Student: The target is a bacterial pyridoxamine 5'-phosphate oxidase N-terminal domain-containing protein: MNSKEKIVEVMKKHNLMSIATVDENQMPKVRSVDYAMGEDESTLYFITHKFTDKVGEIKANPNVYISIDEDGKSMEELSKMMYLKASGKAYIAETEEEMGKIFGAIMTKFPHLKDLPGEPTDFLGIKVELDTVKLTDNNVSFGHTEEVSYR

The starting design is a 73-residue minibinder: SDEALTDEEVEELLAILAARLWPKFKKKHAGDGLSEAELEAYFQAIMQFLRREIKDNDRDSRNYLRELVERYQ

This is the structural model for those sequences.
């Protein structure tokens, strides 16, 4: 598998990612979001409530950092792990077409979110465009790192 | 805001909201051929999503949670 194929494998395997934003005081904030792959491995989608801290932070500063990790309970599990971290930029969807792509991908991966309480118009679609992905592949050797730049 | 919920109040309101939503959720999906365990897993995933959203908020989404509890009697 090449580096891009490994990145796709990691992204398809997981449901939750950490996303770090920069707040008004130039301090990092981090939380977990339910994500889906966008059109390819360089784009991630999620939905979020318009009143969350991340929305205001992304509007003011689109620079983000993400990680998609897994945990292992034994040396055998740890030696087979692949995980990634990446810099990128987050954008709030501005068109019905882009909203439809994001919500469609999210509702396909997480069909239970079709039953989310509240009003659908209270949620925003977020697109994360990745700049540089650093992938760790312990199957090669512990801590073996591969890097892909998309921008 | 002096109207902000405490962490304890957030958890209490989430528990109330869950208790009100669960019967509605079961009724909506009664004909879908899913086991109760599958329905519970889907419902808990919804509640965990909502909890994460509430916790990414200084004050205003806590007031949103209170509004949801009032809406779903």
């Amino acid at each position: 598998m090449n580096s891009k194929e490994k990145i796709v494998e990691v992204m398809k395997k997981h449901n939750l990612m950490s996303i770090a934003t920069v707040d008004e005081n130039q301090m990092p904030k981090v939380r977990s979001v339910d994500y889906a792959m966008g059109e390819d491995e360089s784009t991630l989608y999620f939905i979020t409530h318009k009143f969350t801290d991340k929305v205001g932070e992304i509007k003011a500063n689109p620079n983000v950092y993400i990680s998609i990790d897994e945990d292992g309970k034994s040396m055998e599990e740890l030696s087979k792990m692949m995980y990634l971290k990446a810099s990128g930029k987050a954008y709030i969807a501005e068109t019905e077409e882009e909203m439809g792509k994001i919500f469609g991908a999210i509702m396909t991966k997480f069909p239970h979110l079709k039953d989310l309480p509240g009003e659908p118009t209270d949620f925003l679609g977020i697109k994360v465009e990745l700049d540089t992905v650093k992938l760790t592949d312990n199957n090669v050797s512990f801590g073996h790192t591969e890097e892909v730049s998309y921008r | 805001s002096d109207e902000a919920l405490t962490d304890e109040e957030v958890e209490e309101l989430l528990a109330i909201l869950a208790a009100r939503l669960w019967p509605k959720f079961k009724k909506k999906h009664a004909g879908d051929g899913l086991s109760e365990a599958e329905l519970e897993a889907y419902f808990q995933a919804i509640m965990q999503f909502l909890r994460r959203e509430i916790k990414d908020n200084d004050r205003d989404s806590r007031n949103y949670l209170r509004e949801l509890v009032e809406r779903y009697q």

How does it sit?

Tutor: All structures and binding effects here are computed, not measured. The binder's first helix lies against target D115 and P117. Its second runs from target H112 across a hydrophobic patch to T48 and K54. The following loop meets target R31, and the third helix reaches H49 and E119.

Student: Take F49→M, R52→M and S61→V. F49 rests on target D34, I47, L113, L116 and F123, R52 touches S32 and pairs with D34, and S61 grazes F51. Does predicted binding hold, rise or fall?

Tutor: It falls sharply, with no reliable placement of the binder. Losing the aromatic ring or the salt bridge could be responsible, but the replacements can't be separated.

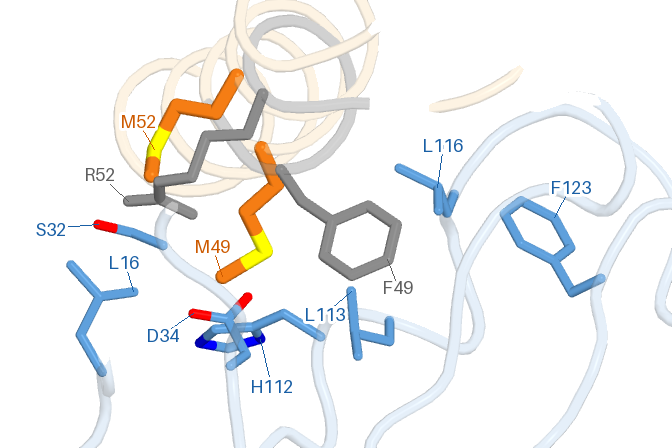
F49→M and R52→M near target D34, L113 and F123, with old side chains gray, new ones orange and target residues blue. Here and below, any dashes link polar atoms that lie close in one sampled model; the text follows the consensus of the predictions, so the two can differ.

Student: Next come L21→Y, I46→Y and R52→K. L21 touches target P117, and I46 touches H112, D115 and L116. Before I order this, is it expected to hurt binding?

Tutor: Yes, binding is predicted to suffer. Both tyrosines hydrogen-bond to target D115's backbone and K52 still pairs with D34, but binder Y72 loses its bond to target G118. The bulkier rings may fit less well.

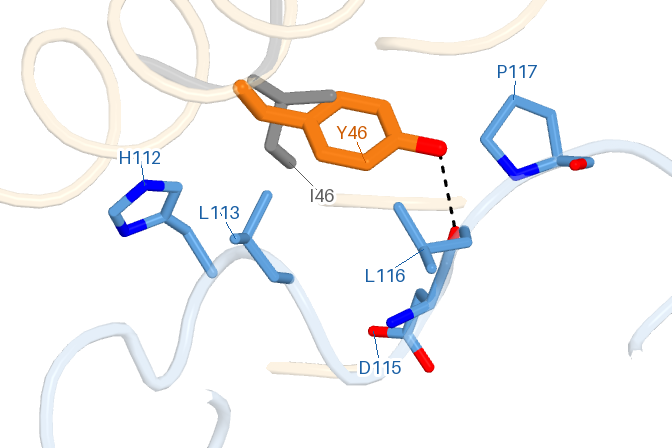
I46→Y beside target H112, D115, L116 and P117.

Student: Do A45→G, F49→V and R52→W weaken or strengthen predicted binding? A45 lies against target H112.

Tutor: They weaken it greatly, leaving the binder's position uncertain. F49 and R52 have again changed together, so either could matter.

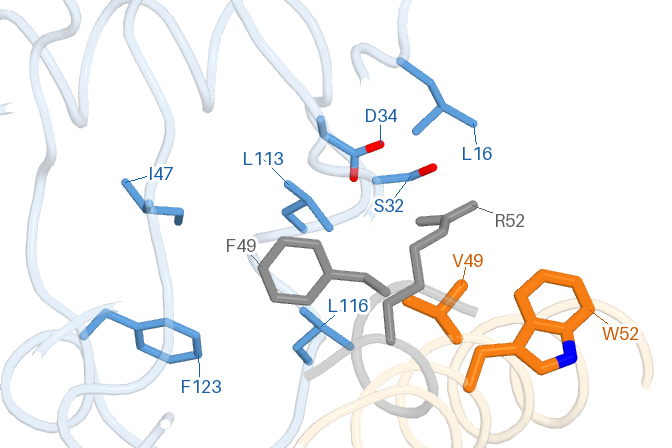
F49→V and R52→W near target D34, I47, L113 and F123.

Student: Briefly, what do F49→L, Y64→D and R71→L do? Y64 leans on target H49, and R71 pairs with E119.

Tutor: They severely erode predicted binding. L49 reaches only target L113 and L116, D64 just brushes F51, and L71 has no lasting contact. Leucine probably underfills the patch, though the other losses may count too.

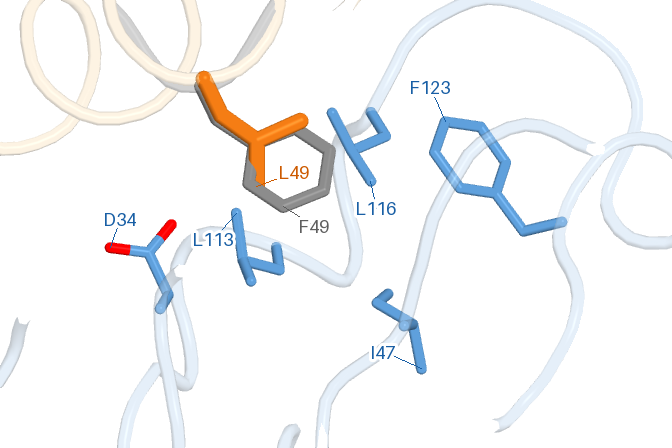
F49→L among target I47, L113, L116 and F123.

Student: E53 hydrogen-bonds to target T48 and the H49 backbone, touches T52 and pairs with K54. Would E53→K match, exceed or trail the current lead?

Tutor: It trails far behind in the prediction. K53 finds no stable partner. A site offering hydrogen-bond donors and a positive lysine likely needs the carboxylate.

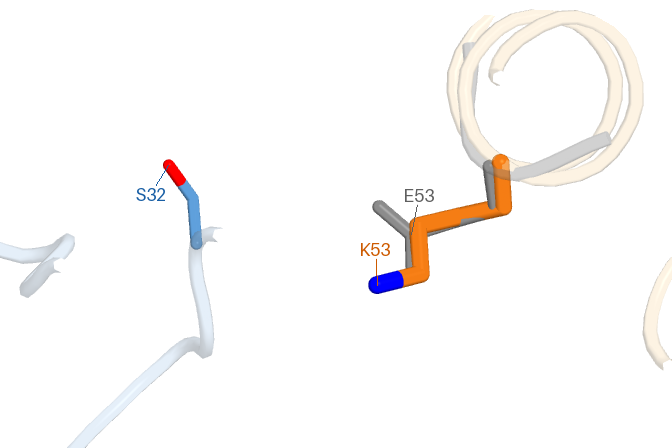
E53→K near target S32, with the old binder overlaid on the new pose.

Student: Would R52→K alone, at the contact with target S32 and D34, hurt?

Tutor: No, it is predicted to be essentially neutral. Lysine leaves target S32 but keeps the D34 salt bridge, so positive charge seems sufficient. That points to the tyrosines in the earlier design containing K52.

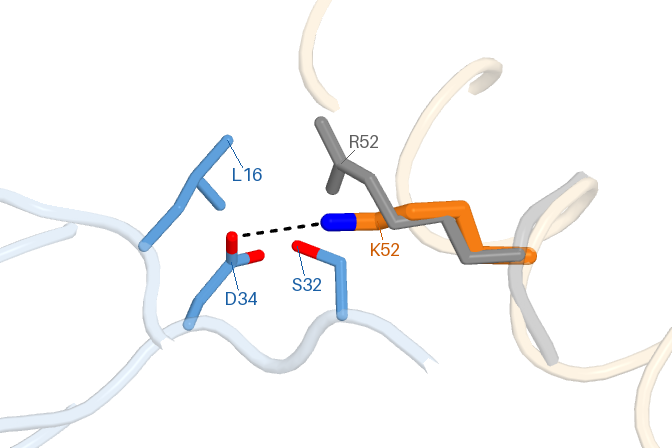
R52→K near target L16, S32 and D34.

Student: Do E53→S, Y64→H and L68→V strengthen or weaken things? L68 sits on target P117.

Tutor: They weaken modelled binding. H64 gains a hydrogen bond to target D122, but V68 slips off P117, and S53 holds T48 and H49 only through its backbone. The missing salt bridge to target K54 is a plausible cost.

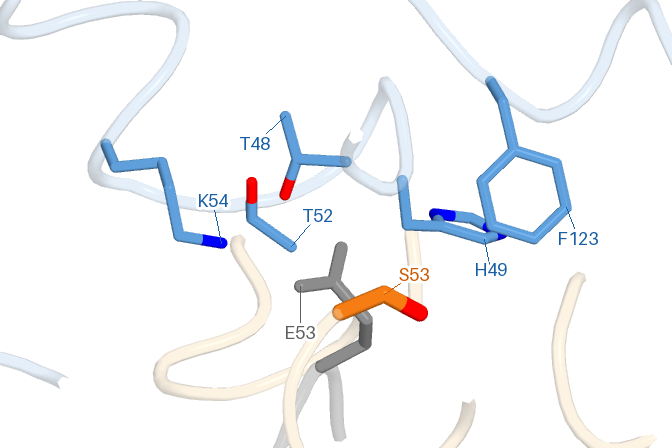
E53→S near target T48, H49 and K54.

Student: How does Y64→W, against target H49, change binding?

Tutor: It boosts predicted binding, and this design becomes the current lead. Tryptophan hydrogen-bonds to target H49 and D122 and packs against H49 and F123. Its larger ring probably fills this site better.

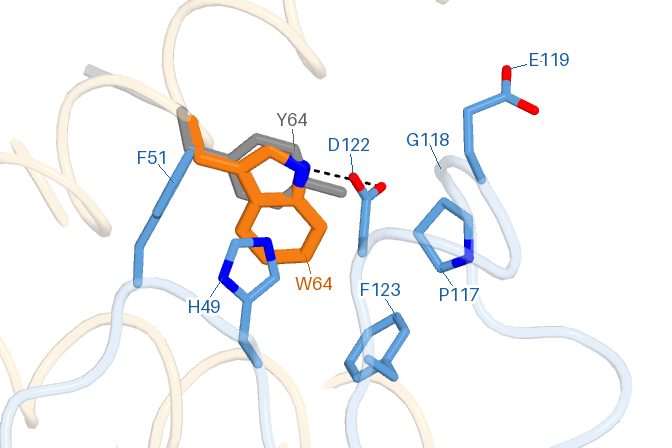
Y64→W near target H49, D122 and F123.

Student: With W64 kept, how do Y42→K, E53→S and Y72→Q compare? Y42 now packs and hydrogen-bonds at target P111 and H112, and Y72 does so at P117 and G118.

Tutor: Predicted binding falls short. K42 hardly reaches target H112, Q72 loses its hold, and S53 again lacks the K54 salt bridge. The blame may be shared.

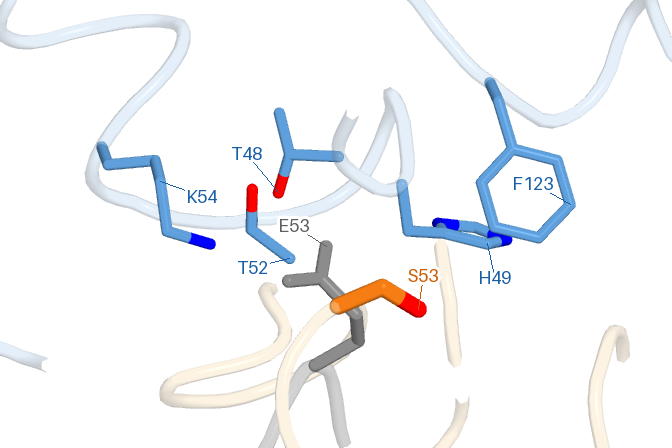
E53→S near target T48, K54 and F123.

Student: Is A45→G alone, beside target H112, harmful?

Tutor: No, the prediction is about level. Glycine only skims target H112, so the methyl group apparently adds little.

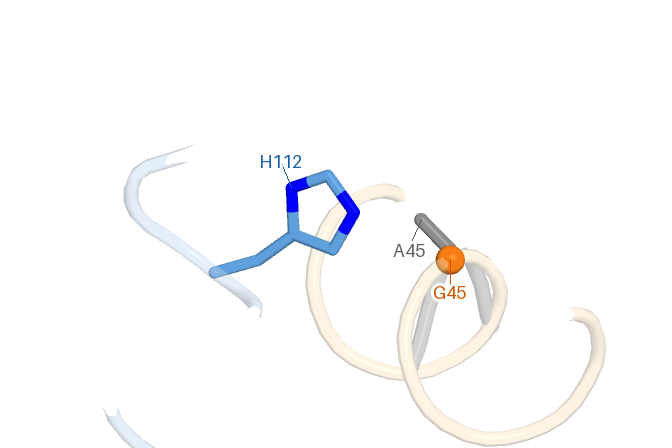
A45→G beside target H112.

Student: Consider A45→P, D56→E and L68→N. D56 pairs with target R31 and K54 and hydrogen-bonds to the backbone at D53 and K54. Weaker or stronger?

Tutor: Weaker, as modelled. P45 still touches target H112, and N68 trades P117 packing for a bond to the G118 backbone. E56 keeps both salt bridges but loses the bonds to target D53 and approaches the like-charged E57. Proline may also strain the helix, so no single cause stands out.

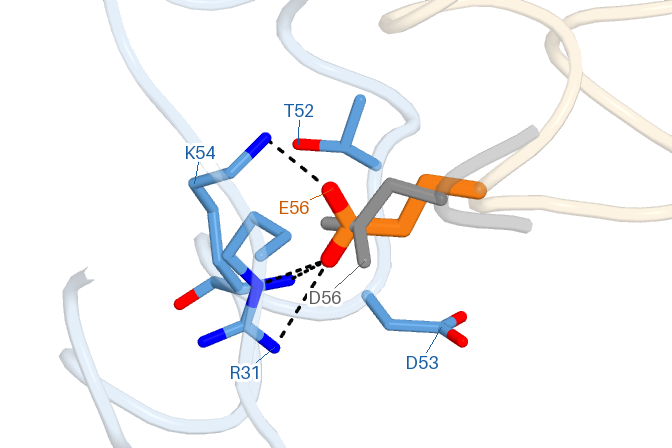
D56→E among target R31, T52, D53 and K54.

Student: What does Y42→S do to binding, given that tyrosine's contacts with target P111 and H112?

Tutor: It leaves predicted binding as is, although serine scarcely meets target H112. The ring seems dispensable, which shifts suspicion in the K42 design toward S53 and Q72.

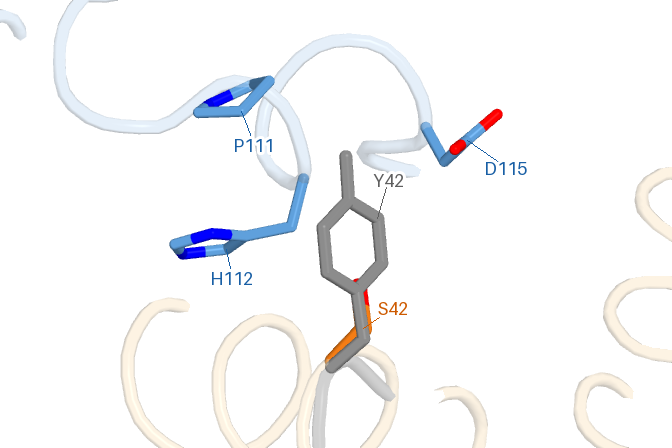
Y42→S near target P111, H112 and D115.

Student: L50 lies on target L116 and P117. Does L50→N retain the current lead's binding?

Tutor: It is predicted to fall short. Asparagine keeps only the target P117 contact, and binder F49 loses target F123. A polar amide probably suits this greasy surface poorly.

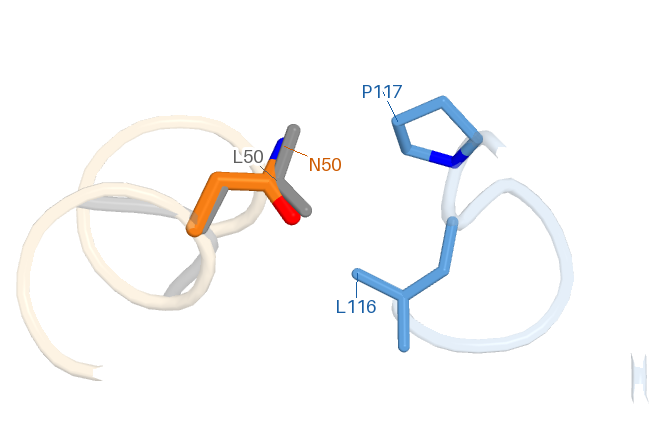
L50→N beside target L116 and P117.

Student: Would A45→G, N57→G and S61→I hurt? In the current lead, N57 and S61 hydrogen-bond to target F51's backbone, and N57 also to D53.

Tutor: No, they are predicted to help, and all carry forward into the new current lead. I61 packs against target H49 and F51, while the glycines make only glancing contact. Since G45 was neutral alone, the gain likely comes from isoleucine's packing, glycine's freedom in the loop, or both.

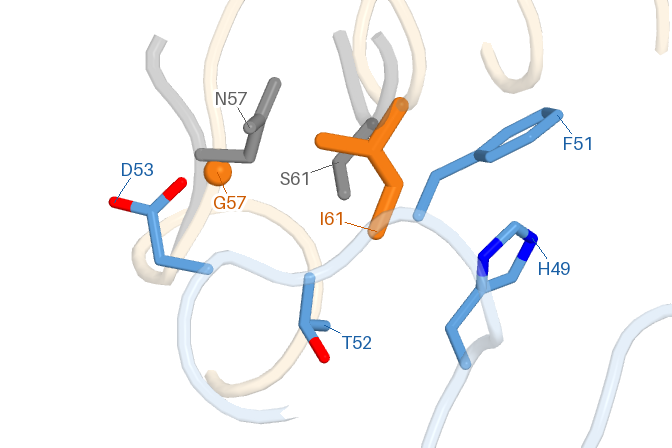
S61→I and N57→G near target H49, F51 and D53.

Student: Do D60→E, N63→D and R66→K weaken or strengthen it? Only D60 has a steady contact, with target F51.

Tutor: Neither; predicted binding is steady. E60 still touches target F51 and the others stay off the interface, which probably explains the tolerance.

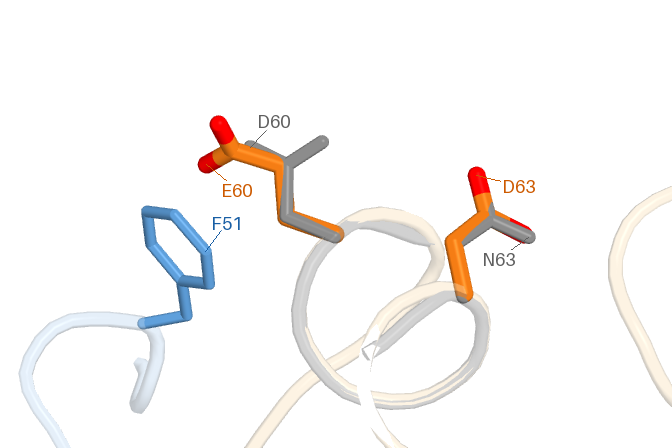
D60→E and N63→D, with target F51.

Student: And the effect of F25→Y, E38→Q and D60→E? F25 rests on target D115, while E38 has no lasting partner.

Tutor: Expected binding is much the same. Y25 and E60 preserve the old packing, and Q38 remains out of contact.

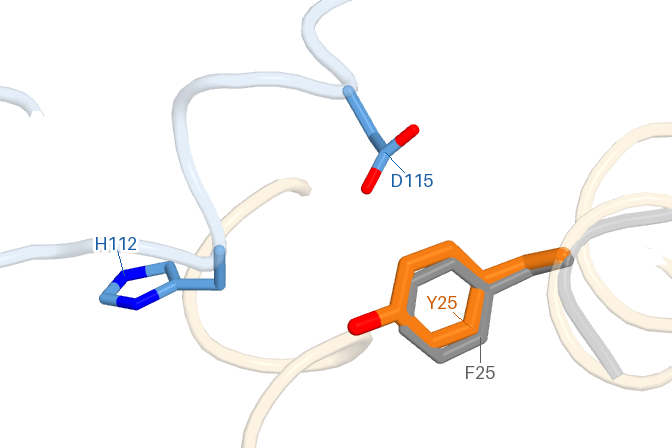
F25→Y near target H112 and D115.

Student: Where do E53→Q, I61→S and W64→F stand against the current lead? E53 pairs with target K54, I61 covers H49 and F51, and W64 bonds to H49 and D122.

Tutor: Far below it in predicted binding. Q53 keeps the hydrogen bonds but not the salt bridge, S61 barely reaches target F51, and F64 retains only packing on H49. Any of these losses could contribute.

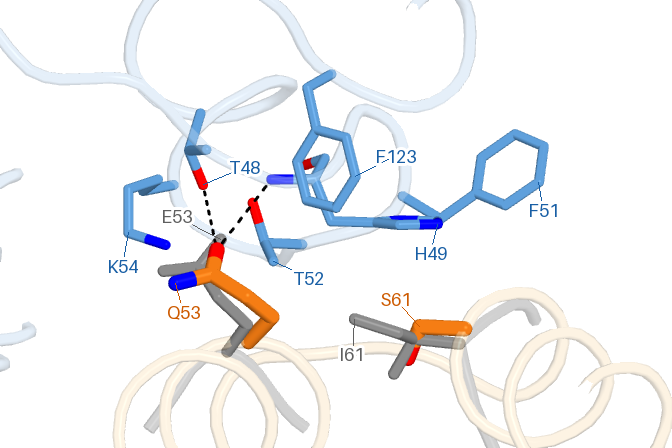
E53→Q and I61→S near target T48, H49, F51 and K54.

Student: Would Y42→N, G45→A and W64→F hurt? Y42 packs against target H112, and G45 grazes it.

Tutor: No, they are predicted to be roughly neutral. N42 and A45 both touch target H112, and F64 lies against H49 and G118. Tryptophan's hydrogen bonds therefore look optional here, and the previous drop more likely came from Q53 or S61.

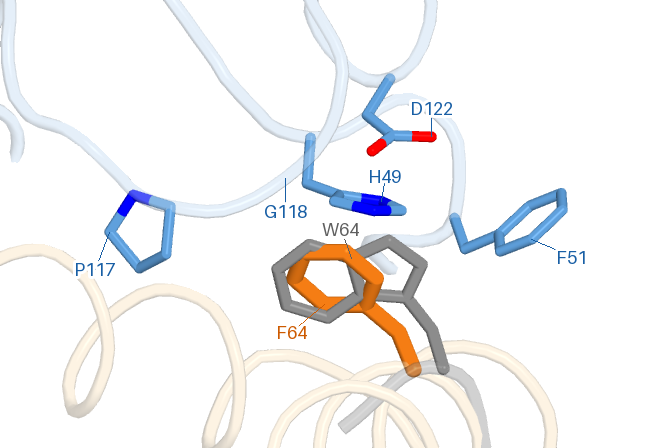
W64→F near target H49, G118 and D122.

Student: Which design is best overall?

Tutor: The one carrying A45→G, N57→G, S61→I and Y64→W, with a confidently modelled interface and far better predicted binding than the start: SDEALTDEEVEELLAILAARLWPKFKKKHAGDGLSEAELEAYFQGIMQFLRREIKDGDRDIRNWLRELVERYQ

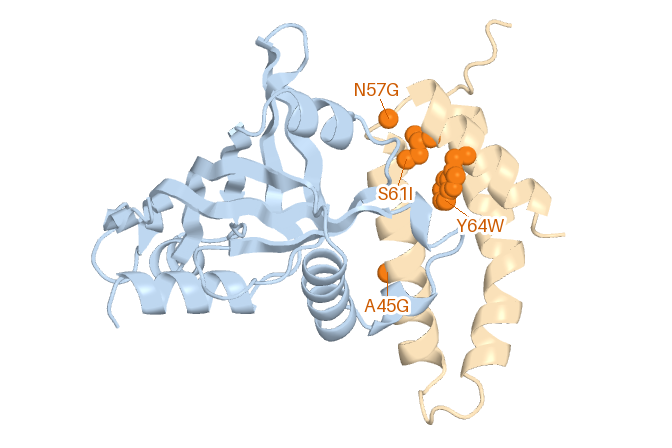
The final complex, target pale blue and binder pale orange, with side chains that differ from the start as orange spheres.

Student: So what does this target want from a binder?

Tutor: The predictions favor a hydrophobic center, with F49 on target I47, L113, L116 and F123, and L50 on L116 and P117. Beside it, they favor E53 facing target T48 and K54, and arginine or lysine at binder position 52 facing target D34. Around target H49 and F51, they favor an aromatic at binder position 64, where tryptophan beats tyrosine, and I61 together with G57. Binder positions 42, 45 and 60 tolerate some variation.

The clearest things to avoid are a positive charge at binder position 53 and a polar residue like asparagine at 50. Replacing F49 or L68, neutralizing R52 or E53, and placing tyrosines at 21 and 46 are also disfavored, though that evidence comes only from combined replacements.